# Reading the interface between a minibinder and a bacterial ATPase

The starting design is a 93-residue minibinder that rests two helices against its target, a bacterial ATPase.

Target: MAFQGIQATKSYQQINNATPDEIFPLLCPVREKDWIDGWDYTMIFSKSGLVEKGCVFSTPHHGKEPTIWYVTQHDPEHYKVEFVRITPKEEVVRIYIVLEDNHNGSTTANITYEYTGLNDSKNKWIATELDKAFEKTMKGWEKAINHYLEYGEKLFE

Starting binder: QSVPDLLEALEILAPYMKFYLDPAENARFLAWLRAQIEEILRHAGGRAPERLEALVAEVRAELERLRKRQQAARIRRSYRRLGLDPQGRPRRR

A model of the two together, with the target as the first chain:
């Protein structure tokens, strides 16, 4: 019997206390070292040395094959960035972020994650655990980036 | 690095300047960058790749400087909101 992946899309709106111009450059593996505790990455290919359309980087995955990230969209003019990450034999996740200026010194970040399971265990996790896990992850992300925007330092947990 | 690769690097890096510069500053930066590229290409003999590499490095260095300036300004604003001086200490009463 052929394997069937389960796919689920989760969305989150967060409020960042800064302008889109201040936030958008932080949405980059190079800059995420500045505000995500424990962030580790390897840039595999980038003409600019920063996040850009078509750049590729990896992140470690607990002694297993690393997660490979491919940037499918990067539009600084409209504050849009899209990543696809593949954790071999586990999942594919498409991540899309669009920043909207609230015109009061704050930004609404519209975040979409699309998970596709590549095995039965991950399919079950997507069906049963994703909602709570995603909410926790997004709240952590929001706290970390806003701490950095306010204090210029990483939030350690 | 080929000339097309270096030019593409500059085309990718240039939009990042807008995150740190107001519109007038950004317009002056883009005009300056265009002039640098045109000058290099007009004298494009065997030295164009070295000059373009130097220009890429110069733009990256300026990005880093502006990034640090912006962050310092945010920290100072945050300290003011919290009633702190620029070094993060309580203000005098």
């Amino acid at each position: 019997m052929a394997f069937q992946g389960i796919q689920a899309t989760k969305s989150y709106q967060q409020i960042n206390n800064a302008t889109p111009d201040e936030i958008f450059p932080l949405l980059c593996p190079v800059r995420e070292k500045d505000w995500i505790d424990g962030w580790d990455y390897t840039m595999i290919f980038s003409k600019s040395g920063l996040v850009e359309k078509g750049c590729v980087f990896s992140t470690p995955h607990h002694g297993k094959e690393p997660t490979i990230w491919y940037v499918t969209q990067h539009d600084p003019e409209h504050y849009k960035v899209e990543f696809v990450r593949i954790t071999p034999k586990e999942e594919v996740v498409r991540i899309y972020i669009v920043l909207e200026d609230n015109h009061n010194g704050s930004t609404t970040a519209n975040i979409t994650y699309e998970y596709t399971g590549l095995n039965d265990s991950k399919n079950k996790w997507i069906a049963t655990e994703l909602d709570k896990a995603f909410e926790k992850t997004m709240k952590g992300w929001e706290k970390a980036i806003n701490h950095y925007l306010e204090y210029g330092e990483k939030l350690f947990e | 690095q080929s000339v097309p690769d270096l030019l593409e690097a500059l085309e990718i890096l240039a939009p990042y300047m807008k995150f740190y510069l107001d519109p007038a500053e950004n317009a002056r930066f883009l005009a300056w960058l265009r002039a640098q590229i045109e000058e290099i290409l007009r004298h494009a003999g065997g030295r164009a790749p070295e000059r373009l590499e130097a220009l890429v490095a110069e733009v990256r260095a300026e990005l880093e400087r502006l990034r640090k300036r912006q962050q310092a300004a945010r920290i100072r604003r945050s300290y003011r909101r919290l009633g702190l001086d620029p070094q993060g200490r309580p203000r005098r009463r």

Binder helix 1 runs from the target's K47 loop to a largely nonpolar patch around F24, P25 and P76. Helix 3 passes target R31 and D34 and reaches Y148 through G152. All structures and outcomes here are computed, and none is an experimental measurement. Each mutant is compared with the parent, the best design so far.

## Binder loops and the helical contact faces

What does P90→R do in the binder's tail?

Prediction: The mutant ranks lower. P90 has no steady target contact, and the mutant cannot be placed confidently, so contacts do not explain the loss.

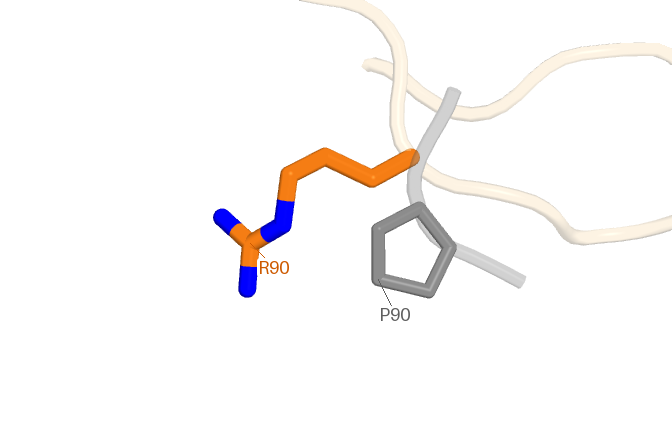
P90→R is overlaid on the parent's pose, old side chain gray and new orange, with no target residue (blue in other close-ups) near enough to draw. Only one of the repeated predictions is pictured each time, with dashes for its possible hydrogen bonds; the discussion ignores those that don't recur across predictions.

How do D22→T in a binder loop and L82→R in helix 3 fare together?

Prediction: They come out far behind, with no reliable pose. Binder D22 has no steady partner, whereas L82 rests against target Y151. Putting charge beside that ring may be costly, though neither change is tested alone.

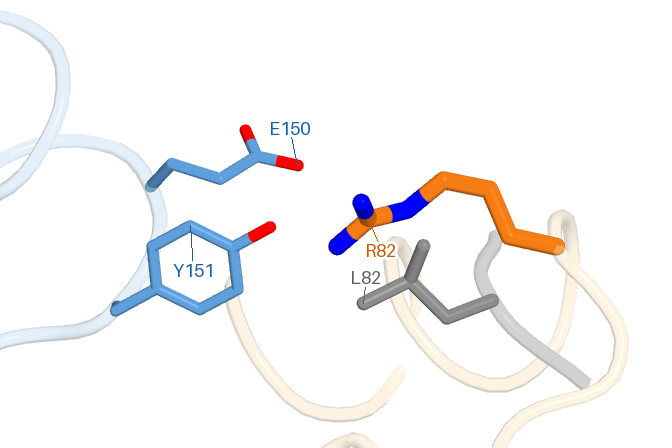
L82→R is laid onto the parent's pose beside target E150 and Y151.

What follows from I12→A and F19→V in helix 1?

Prediction: The pair ranks far lower. Binder I12 meets target S48 and E52, while F19 nestles among D21, F24, P25, P76 and Y79. Smaller side chains probably leave gaps, but the mutant's placement is uncertain.

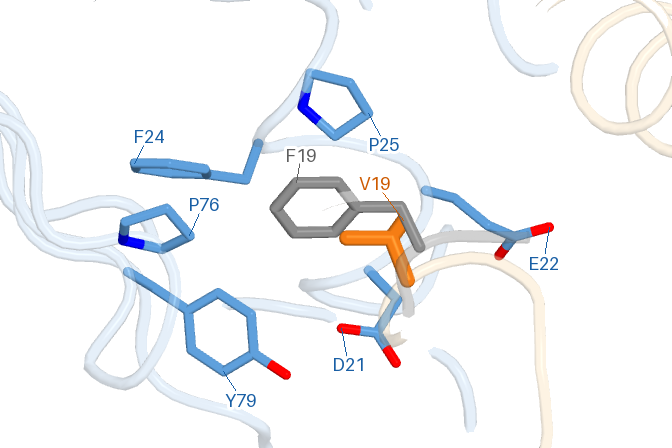
F19→V is overlaid on the parent's pose among target F24, P25, P76 and Y79.

How does Q71→L in helix 3 compare?

Prediction: It is predicted to destabilize the complex greatly. Binder Q71 lies against target Y148. Leucine gives no dependable pose, which suggests that the polar amide matters here.

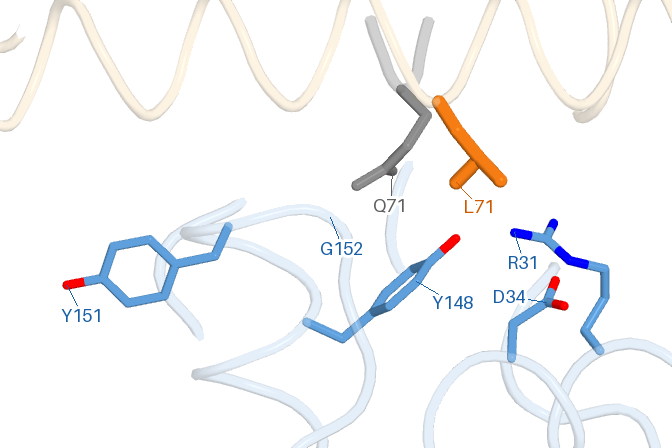
Q71→L appears with target R31, D34, Y148, Y151 and G152.

What about R67→M with I75→K, both in helix 3?

Prediction: This mutant falls far behind and cannot be positioned reliably. Binder R67 forms a salt bridge with target D34, which methionine cannot make, and lysine adds charge where I75 meets target Y151 and G152. Either could be responsible.

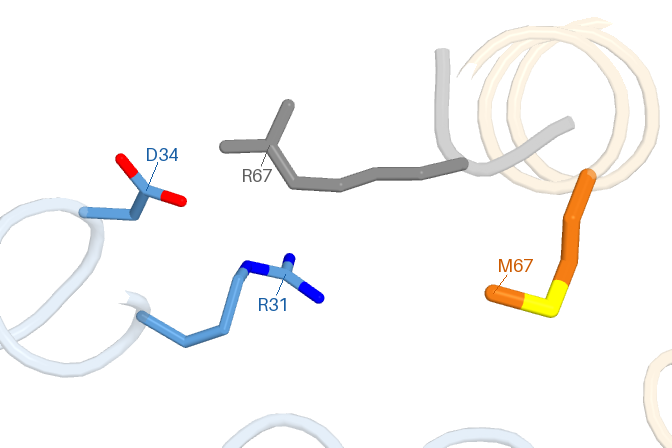
R67→M is laid onto the parent's pose near target R31 and D34.

Farther along helix 3, what do R77→K and S78→D do?

Prediction: They rank far lower, leaving the pose unresolved. Binder R77 pairs with target E22, and S78 hydrogen-bonds to E150. Aspartate may repel E150, or lysine may reach E22 less well.

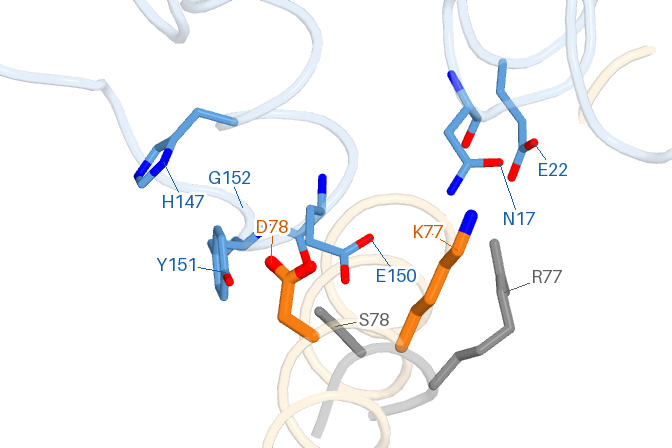
R77→K and S78→D are overlaid on the parent's pose near target E22, E150 and Y151.

What happens with R67→V alone?

Prediction: It comes out far behind, with no trustworthy placement. Although binder R67 lies against the like-charged target R31, its reach and its salt bridge to D34 appear to outweigh that repulsion.

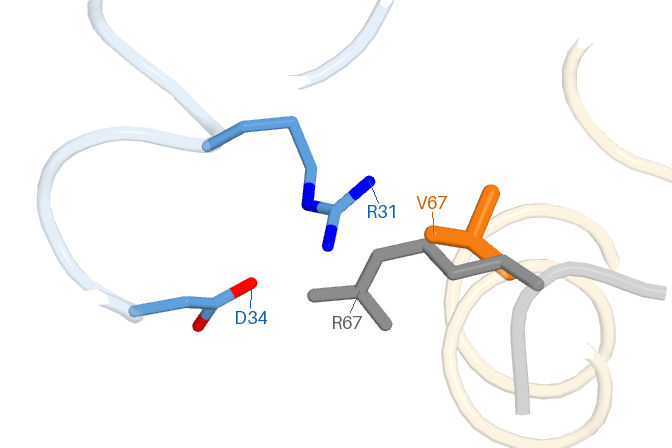
R67→V is shown beside target R31 and D34.

How does Q70→Y in helix 3 fare?

Prediction: The mutant ranks far lower. Binder Q70 only grazes target E22, and tyrosine yields no clear pose, so the contacts offer little explanation.

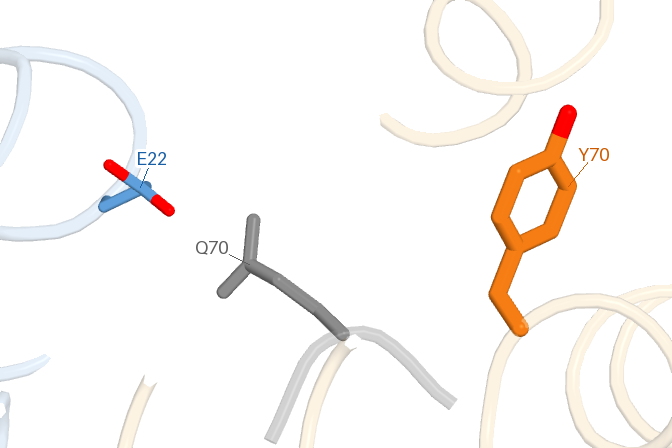
Q70→Y is laid onto the parent's pose next to target E22.

## The end of helix 1 and the neighboring helix 3

What comes of Y20→W in helix 1 with Q71→M in helix 3?

Prediction: Together they are expected to destabilize the complex greatly. Binder Y20 brushes target P25 and R31, and Q71 contacts Y148; the new contacts are uncertain. Position 71 again loses its amide, but tryptophan's bulk could also contribute.

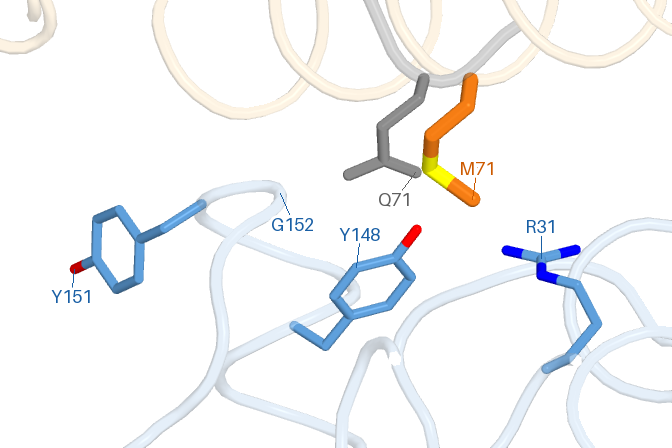
Q71→M appears with target R31, Y148, Y151 and G152.

How does the binder respond to F19→Y with R74→E?

Prediction: It drops far behind and has no convincing pose. Tyrosine brings a hydroxyl to the target's F24 and P25 patch, while glutamate reverses the charge of a side chain touching target L149. Their effects cannot be separated.

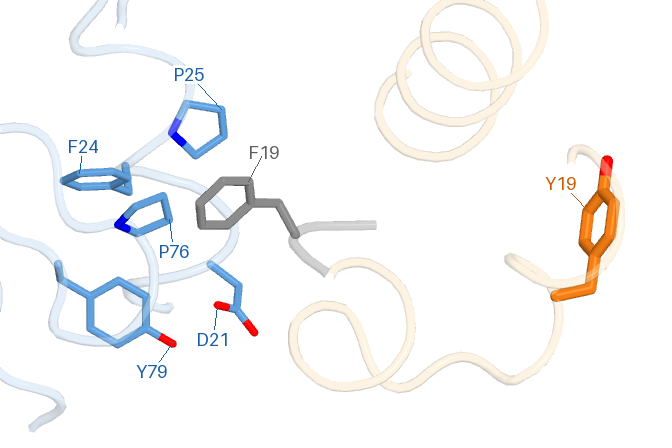
F19→Y is overlaid on the parent's pose among target D21, F24, P25, P76 and Y79.

What does K18→N do in helix 1?

Prediction: It ranks far lower, with uncertain placement. Binder K18 forms a salt bridge with target D21 and hydrogen-bonds to Y79 and the P76 backbone. Short, neutral asparagine probably cannot span these partners.

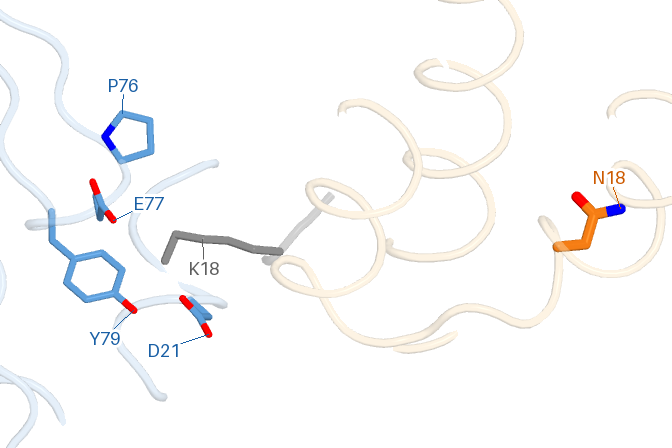
K18→N is laid onto the parent's pose near target D21, P76, E77 and Y79.

What does Y16→W do in the same helix?

Prediction: It ranks far higher and becomes the parent. Binder Y16 touches target L50 and H74, hydrogen-bonding to H74 and the V51 backbone. Tryptophan gives up those bonds but lies against P25, C28, L50, V51 and H74, so its larger ring probably fills this mostly nonpolar site better.

Elsewhere, binder L13 gains contact with target L50, R74 with G152, and R60 with the K47 backbone. Binder R77 loses its salt bridge to target E22, and S78 loses part of its contact with E150.

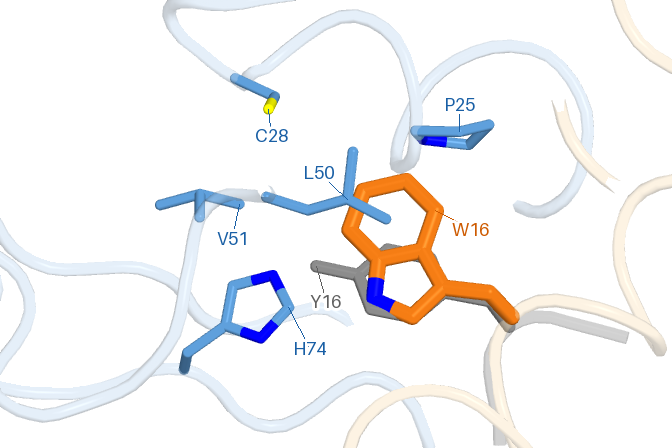
Y16→W is shown among target P25, C28, L50, V51 and H74.

## The target's K47 loop

How do A9→Q in helix 1 and R60→K in helix 3 compare with this parent?

Prediction: They come out ahead, and both join W16 in the new parent. Binder Q9 touches target K47, as alanine does. K60 only skims target S48, losing arginine's hydrogen bonds to the K47 and S48 backbone, and binder L13 leaves target L50. These contacts do not explain the gain, and neither change can take sole credit.

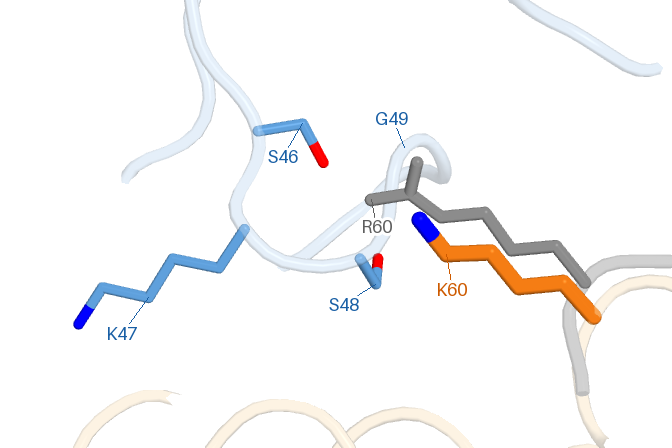
R60→K appears beside target S46, K47, S48 and G49.

What happens when K60→N follows?

Prediction: The mutant ranks far lower and cannot be placed with confidence. Binder K60's faint contact with target S48 hardly accounts for this, though a long, positive side chain, lysine or arginine, may matter.

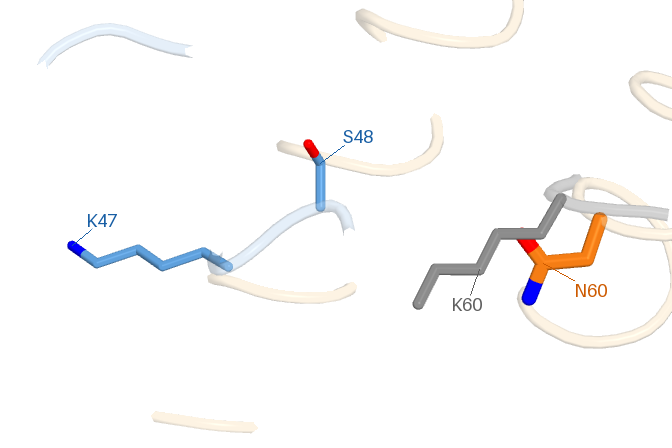
K60→N is overlaid on the parent's pose near target K47 and S48.

## The target's D21 and G152 regions

What is the effect of binder changes F19→L and R77→F?

Prediction: The pair comes out behind. Leucine keeps target D21 and P25 but loses F24 and P76. F77 finds no steady partner, whereas the parent's R77 hydrogen-bonds to the target's L149 backbone. Binder K18 and R74 also lose their salt bridges to target D21 and E22, and new packing by binder P15 and Y20 apparently fails to compensate.

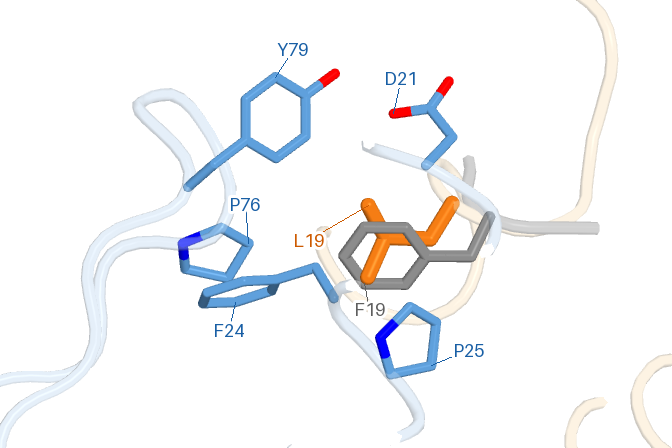
F19→L is shown among target D21, F24, P25, P76 and Y79.

How does the binder fare with K18→Y and I75→K?

Prediction: It ranks lower. Y18 touches and hydrogen-bonds to target D21 but lacks lysine's salt bridge and its bond to the P76 backbone. K75 keeps target G152 and adds E153, while binder Q71 regains target Y148. The lost charge pair is a plausible but unisolated cause.

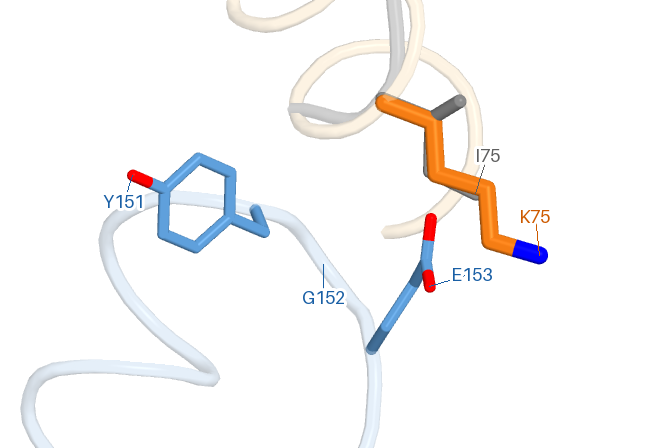
I75→K appears with target Y151, G152 and E153.

What about F19→I with R77→F?

Prediction: This mutant falls far behind, without a dependable pose. It replaces the ring lying against target F24 and P76 and the arginine bonded to L149. Since the leucine mutant also carries F77, isoleucine seems the poorer fit at binder position 19, perhaps because it branches near the backbone.

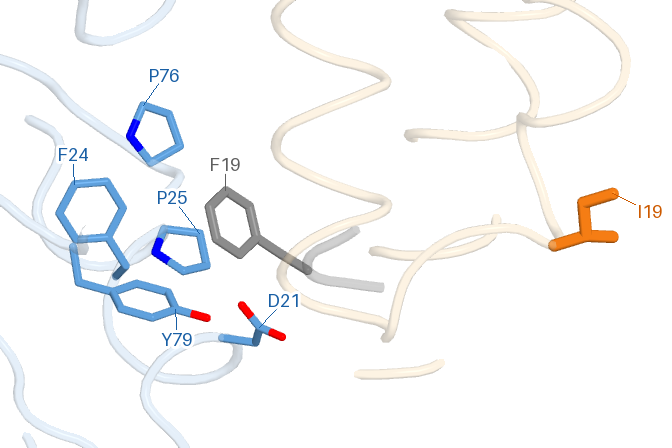
F19→I is laid onto the parent's pose among target D21, F24, P25, P76 and Y79.

## The whole interface

The best design carries A9→Q, Y16→W and R60→K. It ranks far higher than the start, and its interface is predicted with confidence.

Final binder: QSVPDLLEQLEILAPWMKFYLDPAENARFLAWLRAQIEEILRHAGGRAPERLEALVAEVKAELERLRKRQQAARIRRSYRRLGLDPQGRPRRR

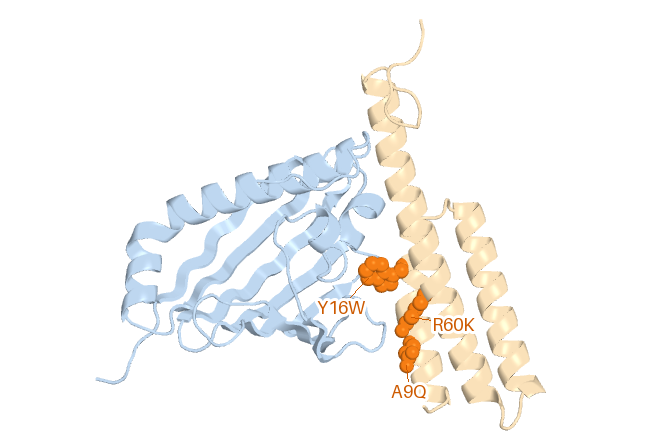
The final complex shows the target in pale blue and the binder in pale orange, with side chains that differ from the start as orange spheres.

On binder helix 1, the predictions favor large nonpolar rings: tryptophan at 16 against target C28, L50 and V51, and phenylalanine at 19 against F24, P25 and P76, though position 19 is only tested alongside other changes. Around them, they favor lysine at 18 for target D21, arginine at 67 for target D34, and polar glutamine at 71, which in the final design hydrogen-bonds to the target's G152 backbone. Binder Q9 and K60 are favored as a pair beside the target's K47 loop.

The predictions argue against short, neutral side chains at binder positions 18, 60 and 67, nonpolar ones at 71, tyrosine at 70 and arginine at 90. Less certainly, they discourage shrinking F19 or placing an acid beside target E150.